How does a small helical protein grip a surface built largely from loops and strands, where greasy side chains lie among exposed backbone groups and charges? It has to cover the hydrophobic parts without leaving polar groups buried and unpaired. That is the problem posed by this site on a helix-turn-helix transcriptional regulator from Corynebacterium, here the target of a 91-residue minibinder. All structures and binding outcomes below come from computation, and none has been measured.

Target sequence: MSHGYMTLMTQLDLIGTLEVAELLGVTRATVNRMVNEGTITPAGKIGARGIRLFTRAEIEKLAEAEAVA

Starting binder: HKSLREQLEEAIGRYLGTEDPAEARRTKRRAQRLLGTVDESTEAGRHRAAAFRYLDAAKDRFLNGEDPDTLAIRAINHGHRTIAALEEANQ

Structure prediction before any mutation:
């Protein structure tokens, strides 16, 4: 992606469940299961809706570790 | 003690979750105060402006029965970048 706007915003710190699934190469259902099992821990959530937030850097480290294993 | 980032997440969550206009005004004003007053020409100011543009868009989707989540996450990220830029300026 080489759009100027995307370059200015390429390092968003927080991501949602969909982007986690994309980074890990799994389904969103699998991400939800991993959270419920404690394999990953959300960085936080937004209000009463409980939108799960994850740190991009943490998920990228997990993706890197899974690739080695 | 809740961090400034956590306080912002709470204010935005309350703002998005209410149908009461008075509560919406109070919680949005809280988010505005948490991000301070910044010159729009600065990096902090550009992120602050983006945060509220995405927040307003997320609120519109919520009120229309649509999913606000992607836009809400973008608002939070820009708000966190506002905070980070202000913290750097103070060092």
């Amino acid at each position: 992606m080489s759009h100027g706007y995307m370059t200015l915003m390429t390092q968003l710190d927080l991501i949602g469940t969909l982007e986690v699934a994309e980074l890990l190469g799994v389904t969103r259902a699998t991400v939800n299961r991993m959270v419920n099992e404690g394999t990953i821990t959300p960085a936080g959530k937004i209000g009463a809706r409980g939108i799960r937030l994850f740190t991009r850097a943490e998920i990228e480290k997990l993706a890197e570790a899974e690739a080695v294993a | 003690h809740k961090s400034l980032r956590e306080q912002l997440e709470e204010a935005i969550g309350r703002y998005l979750g209410t149908e009461d206009p008075a509560e919406a005004r109070r919680t949005k004003r809280r988010a505005q105060r948490l991000l301070g007053t910044v010159d729009e020409s600065t990096e902090a100011g550009r992120h602050r402006a983006a945060a509220f543009r995405y927040l307003d868009a997320a609120k519109d989707r919520f009120l229309n029965g649509e999913d606000p989540d992607t836009l809400a996450i973008r608002a939070i990220n820009h708000g966190h970048r506002t905070i980070a830029a202000l913290e750097e300026a103070n060092q």

Each mutant is made from, and compared with, the parent sequence, meaning the best design so far. Residues belong to the binder unless marked as the target's.

## Mutant 1

Q: On helix 4, Asn77 touches target Leu12 and Leu14 and hydrogen-bonds to the backbone of target Asp13 and Leu14. His80 also meets that Leu14, while His78 has no steady partner. Is predicted binding preserved in N77R/H78I/H80V?

A: No, it's reduced, and no reliable complex emerges. Losing the backbone bonds of Asn77 is one plausible cause.

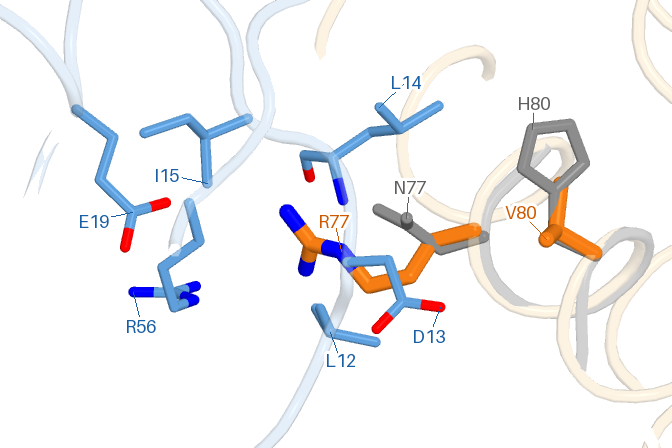
N77R and H80V overlaid on the parent pose near target Leu12, Asp13 and Leu14, with old side chains gray, new ones orange and target residues blue. The close-ups each come from a single predicted structure, whose polar contacts are dashed; the text counts only contacts that most of the models share.

## Mutant 2

Q: Asp69 forms a salt bridge with target Arg49 and touches target Ile51, Ile76 rests on target Ile46, and Asn77 and His80 hold the target's Leu14 loop. Does D69A/I76F/N77T/H80R compromise modelled binding?

A: Yes, it does. The binder's placement becomes uncertain, perhaps because so much of its contact face changes together.

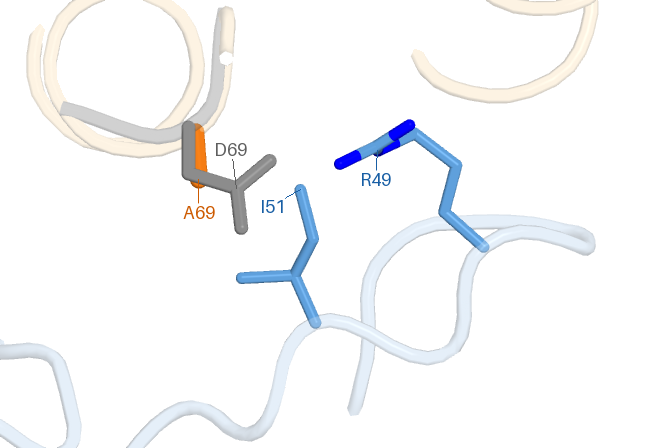
D69A overlaid on the parent pose, beside target Arg49 and Ile51.

## Mutant 3

Q: Pro68 lies against target Arg49, and Asn77 bonds to the target backbone. For P68R/N77H, which way does predicted binding move?

A: Downward, with no dependable pose. Arg68 may repel target Arg49, and a histidine ring may not reproduce asparagine's bonding geometry.

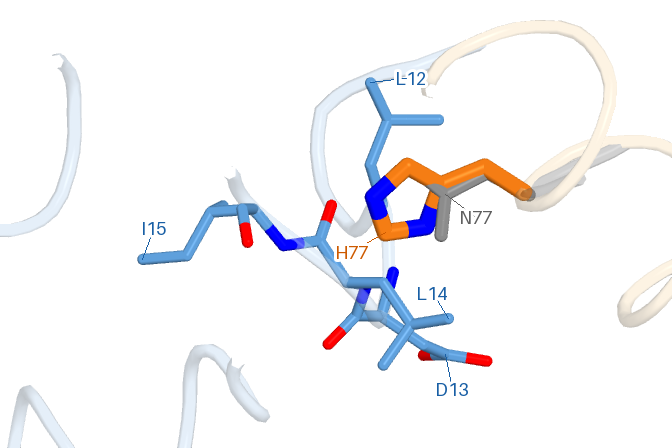
N77H overlaid on the parent pose, beside target Leu12 through Ile15.

## Mutant 4

Q: Asp69 contacts target Arg49 and Ile51, and His80 touches target Leu14. Is computed binding preserved in D69F/H80Y?

A: No, it's reduced, and the docking is uncertain. Phenylalanine cannot form a salt bridge, which may contribute.

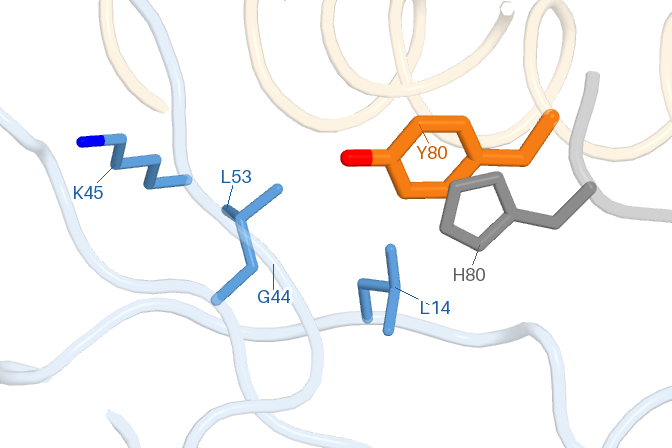
H80Y with target Leu14, Gly44, Lys45 and Leu53.

## Mutant 5

Q: Gly17, on helix 1, has no steady contact, while Asp69 meets target Arg49 and Ile51. Does G17Y/D69E compromise predicted binding?

A: No, it's a large improvement, and this becomes the parent sequence. In a shifted pose, Tyr17 lies on target Gly47 and Gly50. Glu69 keeps target Ile51 but pairs with target Arg28, and Ile73 leaves target Leu53. Glycines leave backbone open for a flat ring to cover, and glutamate reaches farther than aspartate, so either swap could be helping.

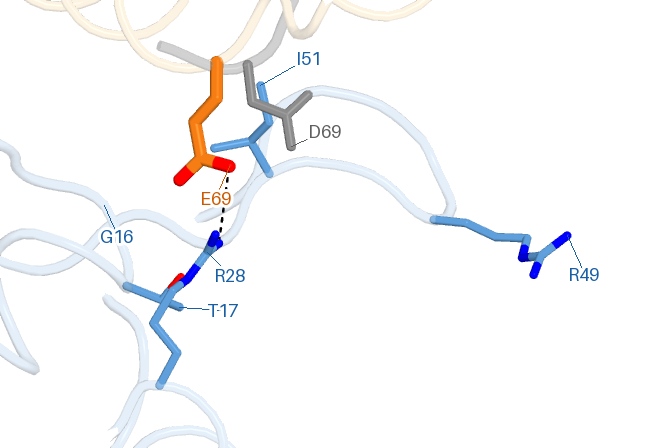
D69E with target Gly16, Thr17, Arg28, Arg49 and Ile51.

## Mutant 6

Q: Leu16, on helix 1, grazes target Ile46, Glu69 pairs with target Arg28, and Asn77 holds the target's Leu14 loop. For L16W/E69L/N77E, what is the direction of any predicted change?

A: Sharply downward, with no convincing complex. The likely costs are the lost salt bridge and the loss of asparagine's hydrogen-bond donor.

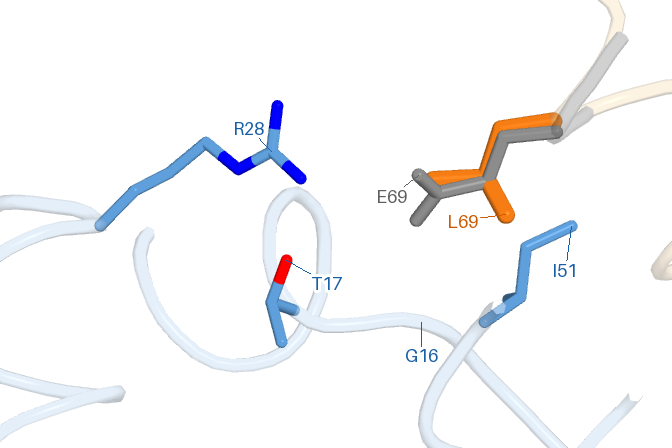
E69L overlaid on the parent pose, near target Thr17, Arg28 and Ile51.

## Mutant 7

Q: Glu9, on helix 1, touches target Leu53, and Tyr17 covers target Gly47 and Gly50. Glu69 and Asn77 hold target Arg28 and Leu14, respectively. Is modelled binding preserved in E9M/Y17P/E69V/N77E?

A: No, it's reduced, and the binder docks differently. Met9 meets target Met9 and Ile46, Val69 meets target Leu14, Ile15, Gly16 and Leu53, and Glu77 meets target Met6 and Thr10. Pro17 finds no lasting partner. The new packing apparently cannot replace the lost ring and polar bonds.

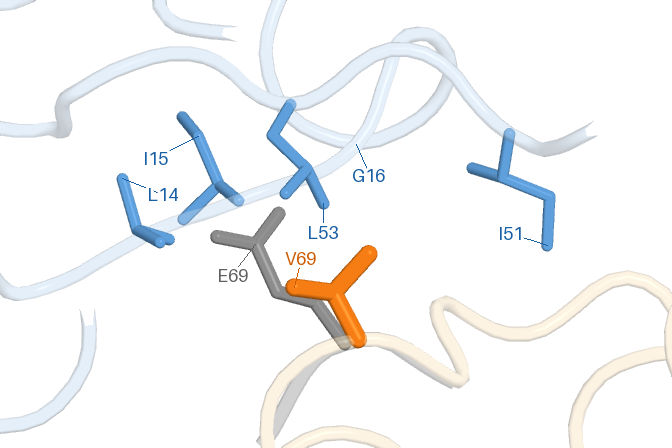
E69V, with the old binder overlaid on the new pose, near target Leu14, Ile15, Gly16 and Leu53.

## Mutant 8

Q: Tyr17 covers the target glycines and Glu69 pairs with target Arg28, whereas Pro21 and Thr27, on helix 2, make no steady contact. Does Y17D/P21K/T27V/E69D compromise computed binding?

A: Yes, it does. The pose shifts, with Asp69 returning to target Arg49 and Asp17 touching target Gly47 and bonding to the backbone of target Ala48. Lys21 and Val27 stay off the interface. This suggests that Tyr17, Glu69 or both suit the site better than aspartate.

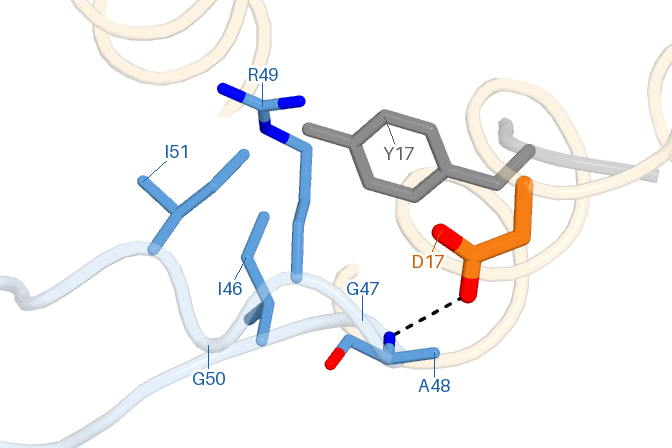
Y17D with target Ile46 through Ile51.

## Mutant 9

Q: Tyr54, on helix 3, has no steady target partner, while Asn77 bonds to the target backbone. Which way does Y54V/N77M move predicted binding?

A: Steeply downward, leaving no trustworthy pose. Methionine lacks asparagine's amide, a likely cost, though Val54 might also unsettle the binder's fold.

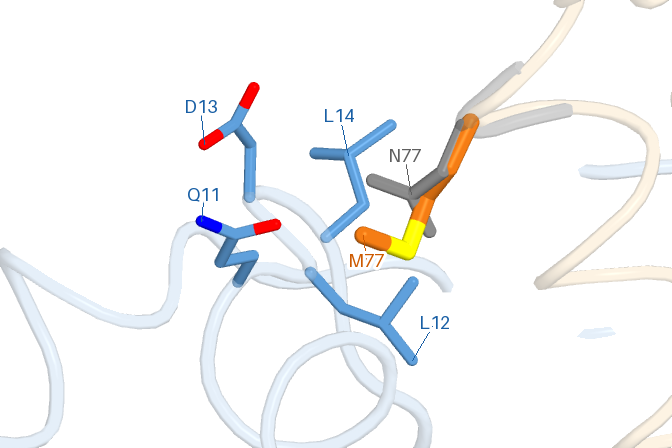
N77M overlaid on the parent pose, beside target Gln11 through Leu14.

## Mutant 10

Q: Gly13, on helix 1, brushes target Ile46 and Gly47, and neither Tyr54 nor His78 steadily engages the target. Is binding expected to survive G13K/Y54F/H78L?

A: No, it's greatly reduced, and no clear pose is found. There may be no room for a side chain at position 13.

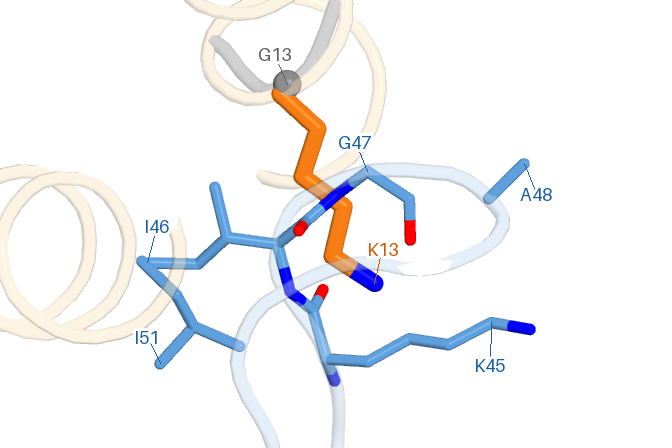
G13K overlaid on the parent pose, near target Lys45, Ile46 and Gly47.

## Mutant 11

Q: Along helix 4, Ala72 just reaches target Ile46 and Ile51, Ile73 touches target Ile15 and Ile51, Ile76 meets target Ile46, and Glu87 has no steady partner. Does A72I/I73V/I76M/E87R compromise predicted binding?

A: No, it's an improvement, and all these swaps enter the parent sequence. Ile72 settles against target Ile46 and Ile51, Val73 against target Leu14 and Ile15, and Met76 against target Ile46. Arg87 stays free. As the pose shifts, Asp67 pairs with target Arg28 and Glu9 moves to target Ile46, though Asn77 gives up target Leu12 and its bond to target Asp13. A closer hydrophobic fit probably outweighs those losses.

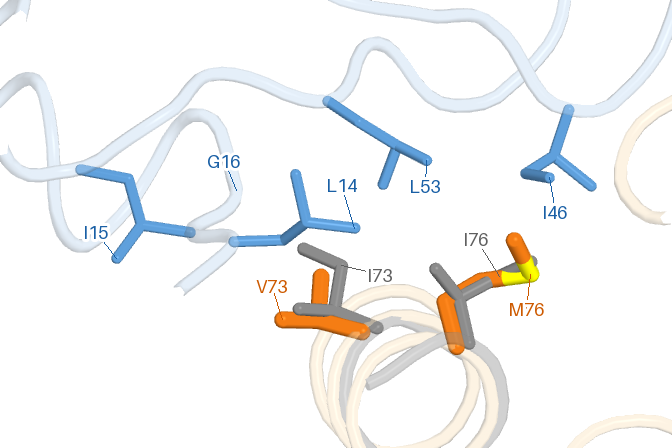
I73V and I76M, with the old binder overlaid on the new pose, near target Leu14, Ile15, Ile46 and Leu53.

## Mutant 12

Q: Besides pairing with target Arg28, Glu69 now hydrogen-bonds to target Thr17 and to the backbone of target Thr17 and Leu18. Met76 touches target Ile46, and His80 target Leu12. For E69D/M76I/H80M, which way does modelled binding go?

A: Downward: it deteriorates. Asp69 keeps the salt bridge but loses the hydrogen bonds, probably because it is too short. Ile76 contacts target Leu14, Ile46 and Leu53, while Met80 only skims target Leu12, which may also cost something.

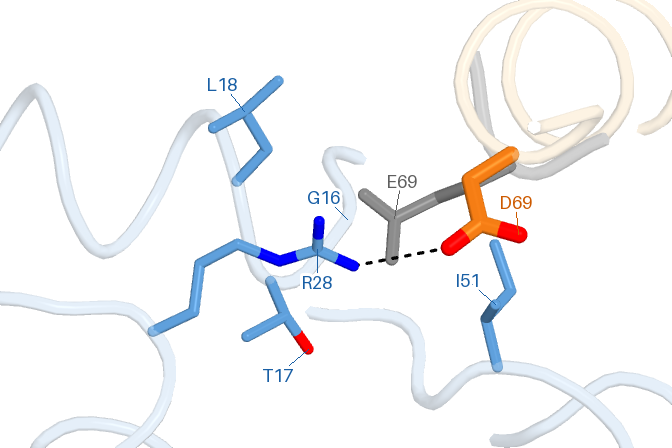
E69D with target Thr17, Leu18 and Arg28.

## Mutant 13

Q: His1 and Glu19 sit in loops without steady target contacts. Is predicted binding preserved in H1M/E19D?

A: Yes, essentially preserved, presumably because neither new residue engages the target. The parent sequence stays unchanged.

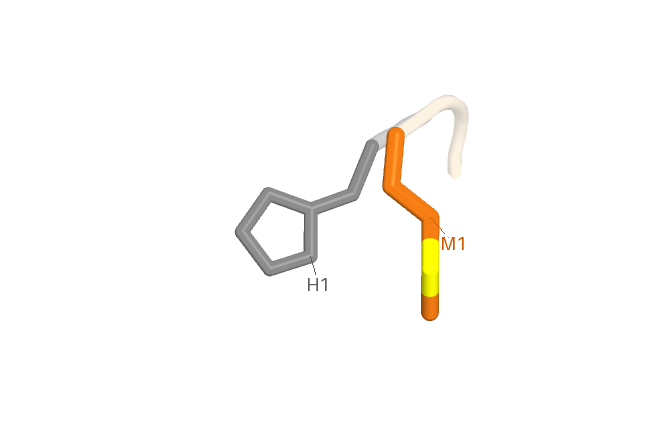
H1M, with no target residue near enough to draw.

## Mutant 14

Q: Glu9 rests on target Ile46, and Gly13 lightly touches target Ile46 and Gly47. Does E9L/G13L compromise computed binding?

A: Yes, severely, and the binder cannot be placed reliably. Crowding at position 13 would fit mutant 10 as well, but losing Glu9 may matter too.

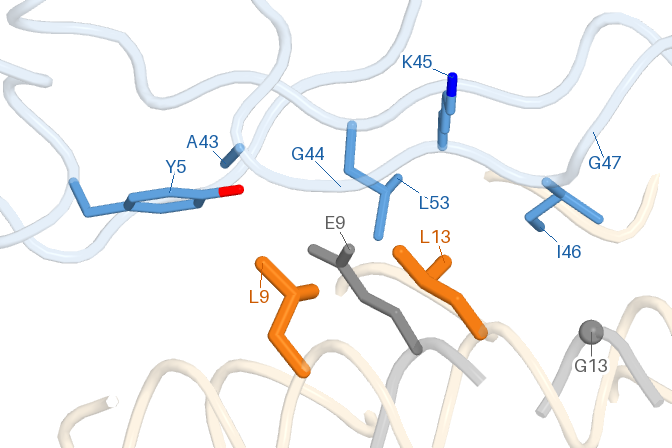
E9L and G13L with target Lys45, Ile46, Gly47 and Leu53.

## Mutant 15

Q: Tyr54 and, late in helix 4, Leu86 lack steady target contacts, while Glu88 grazes target Met9. For Y54H/L86T/E88R, what is the direction of any predicted change?

A: Upward: binding improves, giving a new parent sequence. None of the new residues steadily touches the target, and Arg81 loses contact with target Gln11, so the contacts do not explain the gain.

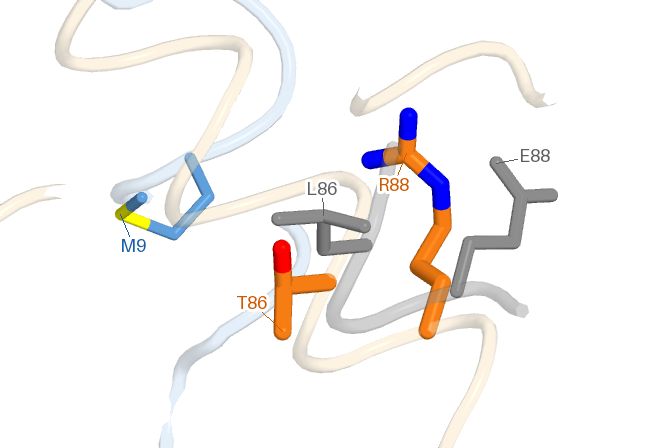
E88R and L86T with target Met9.

## Mutant 16

Q: Glu9 lies against target Ile46, and Ala84, on helix 4, brushes target Met9. Is modelled binding preserved in E9Q/A84K?

A: No, it's greatly reduced. Gln9 touches target Lys45 and bonds to its backbone, while Lys84 finds no partner. Asn77 regains its earlier contacts, but Glu69 loses its bond to target Leu18 and Val73 leaves target Leu14. Those losses may outweigh the gains.

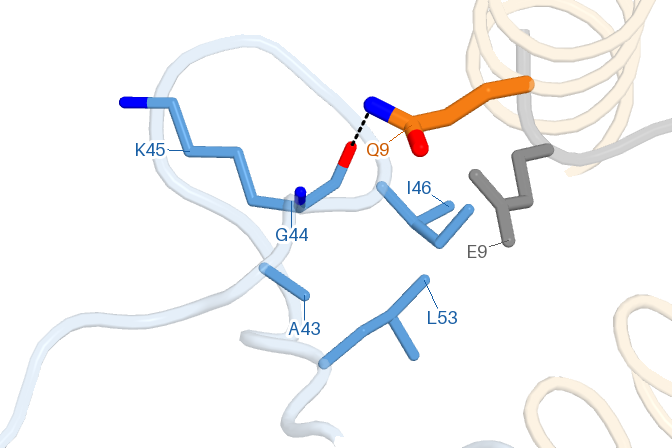
E9Q with target Lys45, Ile46 and Leu53.

## Mutant 17

Q: Arg5, on helix 1, skims target Leu12 and Ala43, and Pro68 skims target Ile51. Tyr17 covers target Gly47, and Met76 spans target Ile46 and Leu53. Does R5Y/Y17L/P68L/M76L compromise predicted binding?

A: Yes, heavily, and no credible pose remains. Branched leucine may be a poor substitute for a flat ring or a flexible methionine.

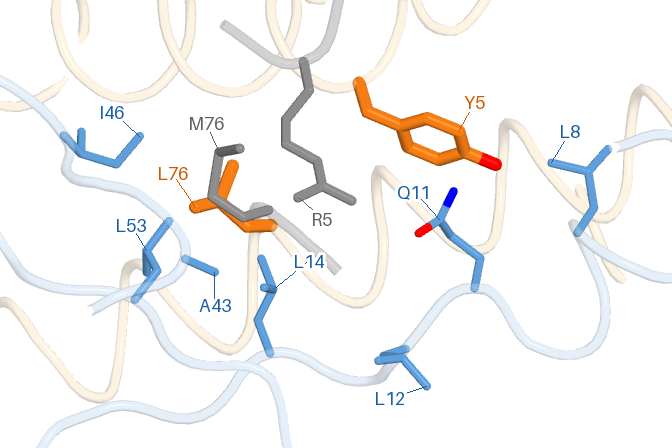
M76L and R5Y with target Leu12, Ala43, Ile46 and Leu53.

## Mutant 18

Q: Glu9 touches target Ile46, Tyr17 covers target Gly47, and His54 is off the interface. Which way does E9R/Y17S/H54Y move computed binding?

A: Far downward. Arg9 contacts target Lys45 and Ile46, Ser17 bonds to the backbone of target Ala48, and Tyr54 stays clear. Ile12 loses target Ile46, and Val73 loses target Leu14. Removing the ring at 17 and placing a positive charge beside target Lys45 are both possible causes.

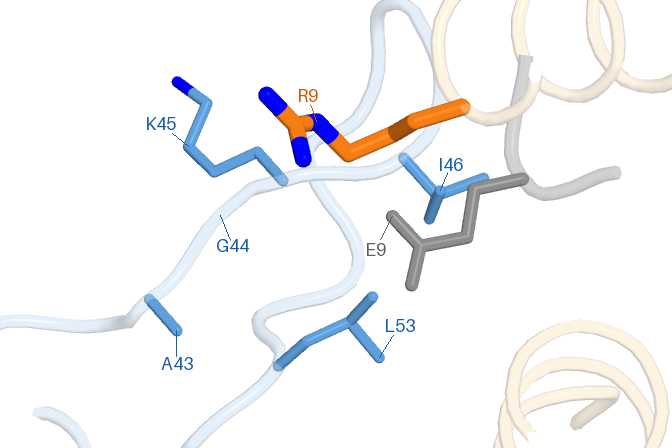
E9R with target Lys45, Ile46 and Leu53.

## Mutant 19

Q: Gly13 and Tyr17 face target Gly47, Glu69 bonds to target Thr17, Leu18 and Arg28, and Ile72 sits on target Ile46 and Ile51. Is predicted binding preserved in G13T/Y17F/E69Y/I72M?

A: No, it's greatly reduced, with no well-defined complex. Losing the Glu69 network and crowding position 13 are the likeliest reasons.

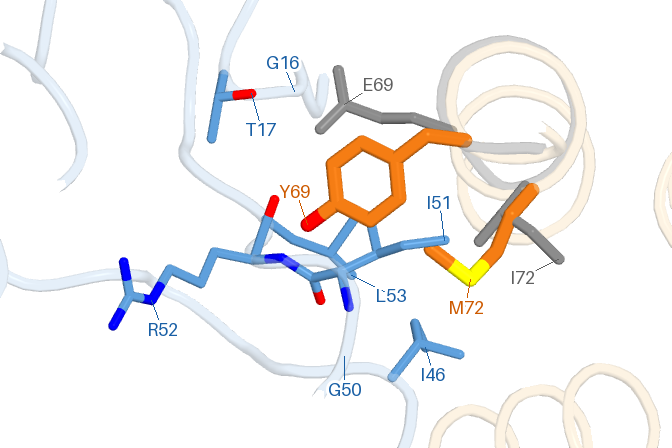
E69Y and I72M overlaid on the parent pose, near target Thr17, Ile46 and Ile51.

## What the predictions favor

The best design is mutant 15, predicted to bind far better than the start. It carries G17Y/Y54H/D69E/A72I/I73V/I76M/L86T/E87R/E88R.

Final binder: HKSLREQLEEAIGRYLYTEDPAEARRTKRRAQRLLGTVDESTEAGRHRAAAFRHLDAAKDRFLNGEDPETLIVRAMNHGHRTIAATRRANQ

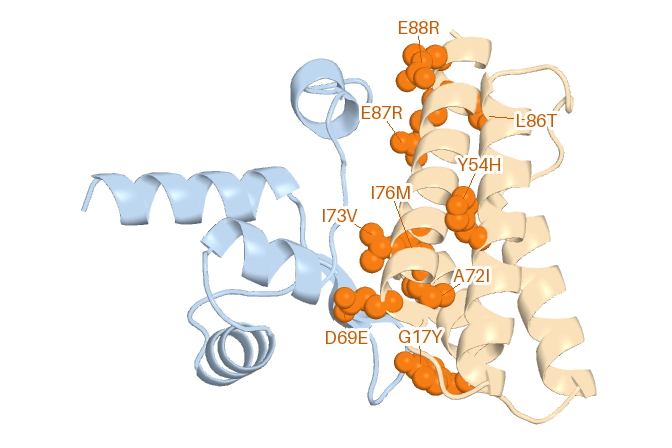
The final complex, with the target pale blue, the binder pale orange and side chains that differ from the start as orange spheres.

Because every mutant combines swaps, preferences at single positions are inferences. The predictions favor a hydrophobic strip on helix 4, here Ile72, Val73 and Met76, covering target Leu14, Ile15, Ile46, Ile51 and Leu53. Polar anchors flank it. At one end, Glu69 has the length and charge to reach target Thr17, Leu18 and Arg28, with Asp67 sharing the arginine. At the other, the small amide of Asn77 bonds to the backbone of target Leu14, and His80 rests on target Leu12.

On helix 1, they favor Glu9 and Ile12 against target Ile46, tiny Gly13, and a tyrosine ring at 17 over target Gly47. They argue against adding a side chain at 13, shortening or neutralizing Glu69, and replacing Glu9, Tyr17 or Asn77.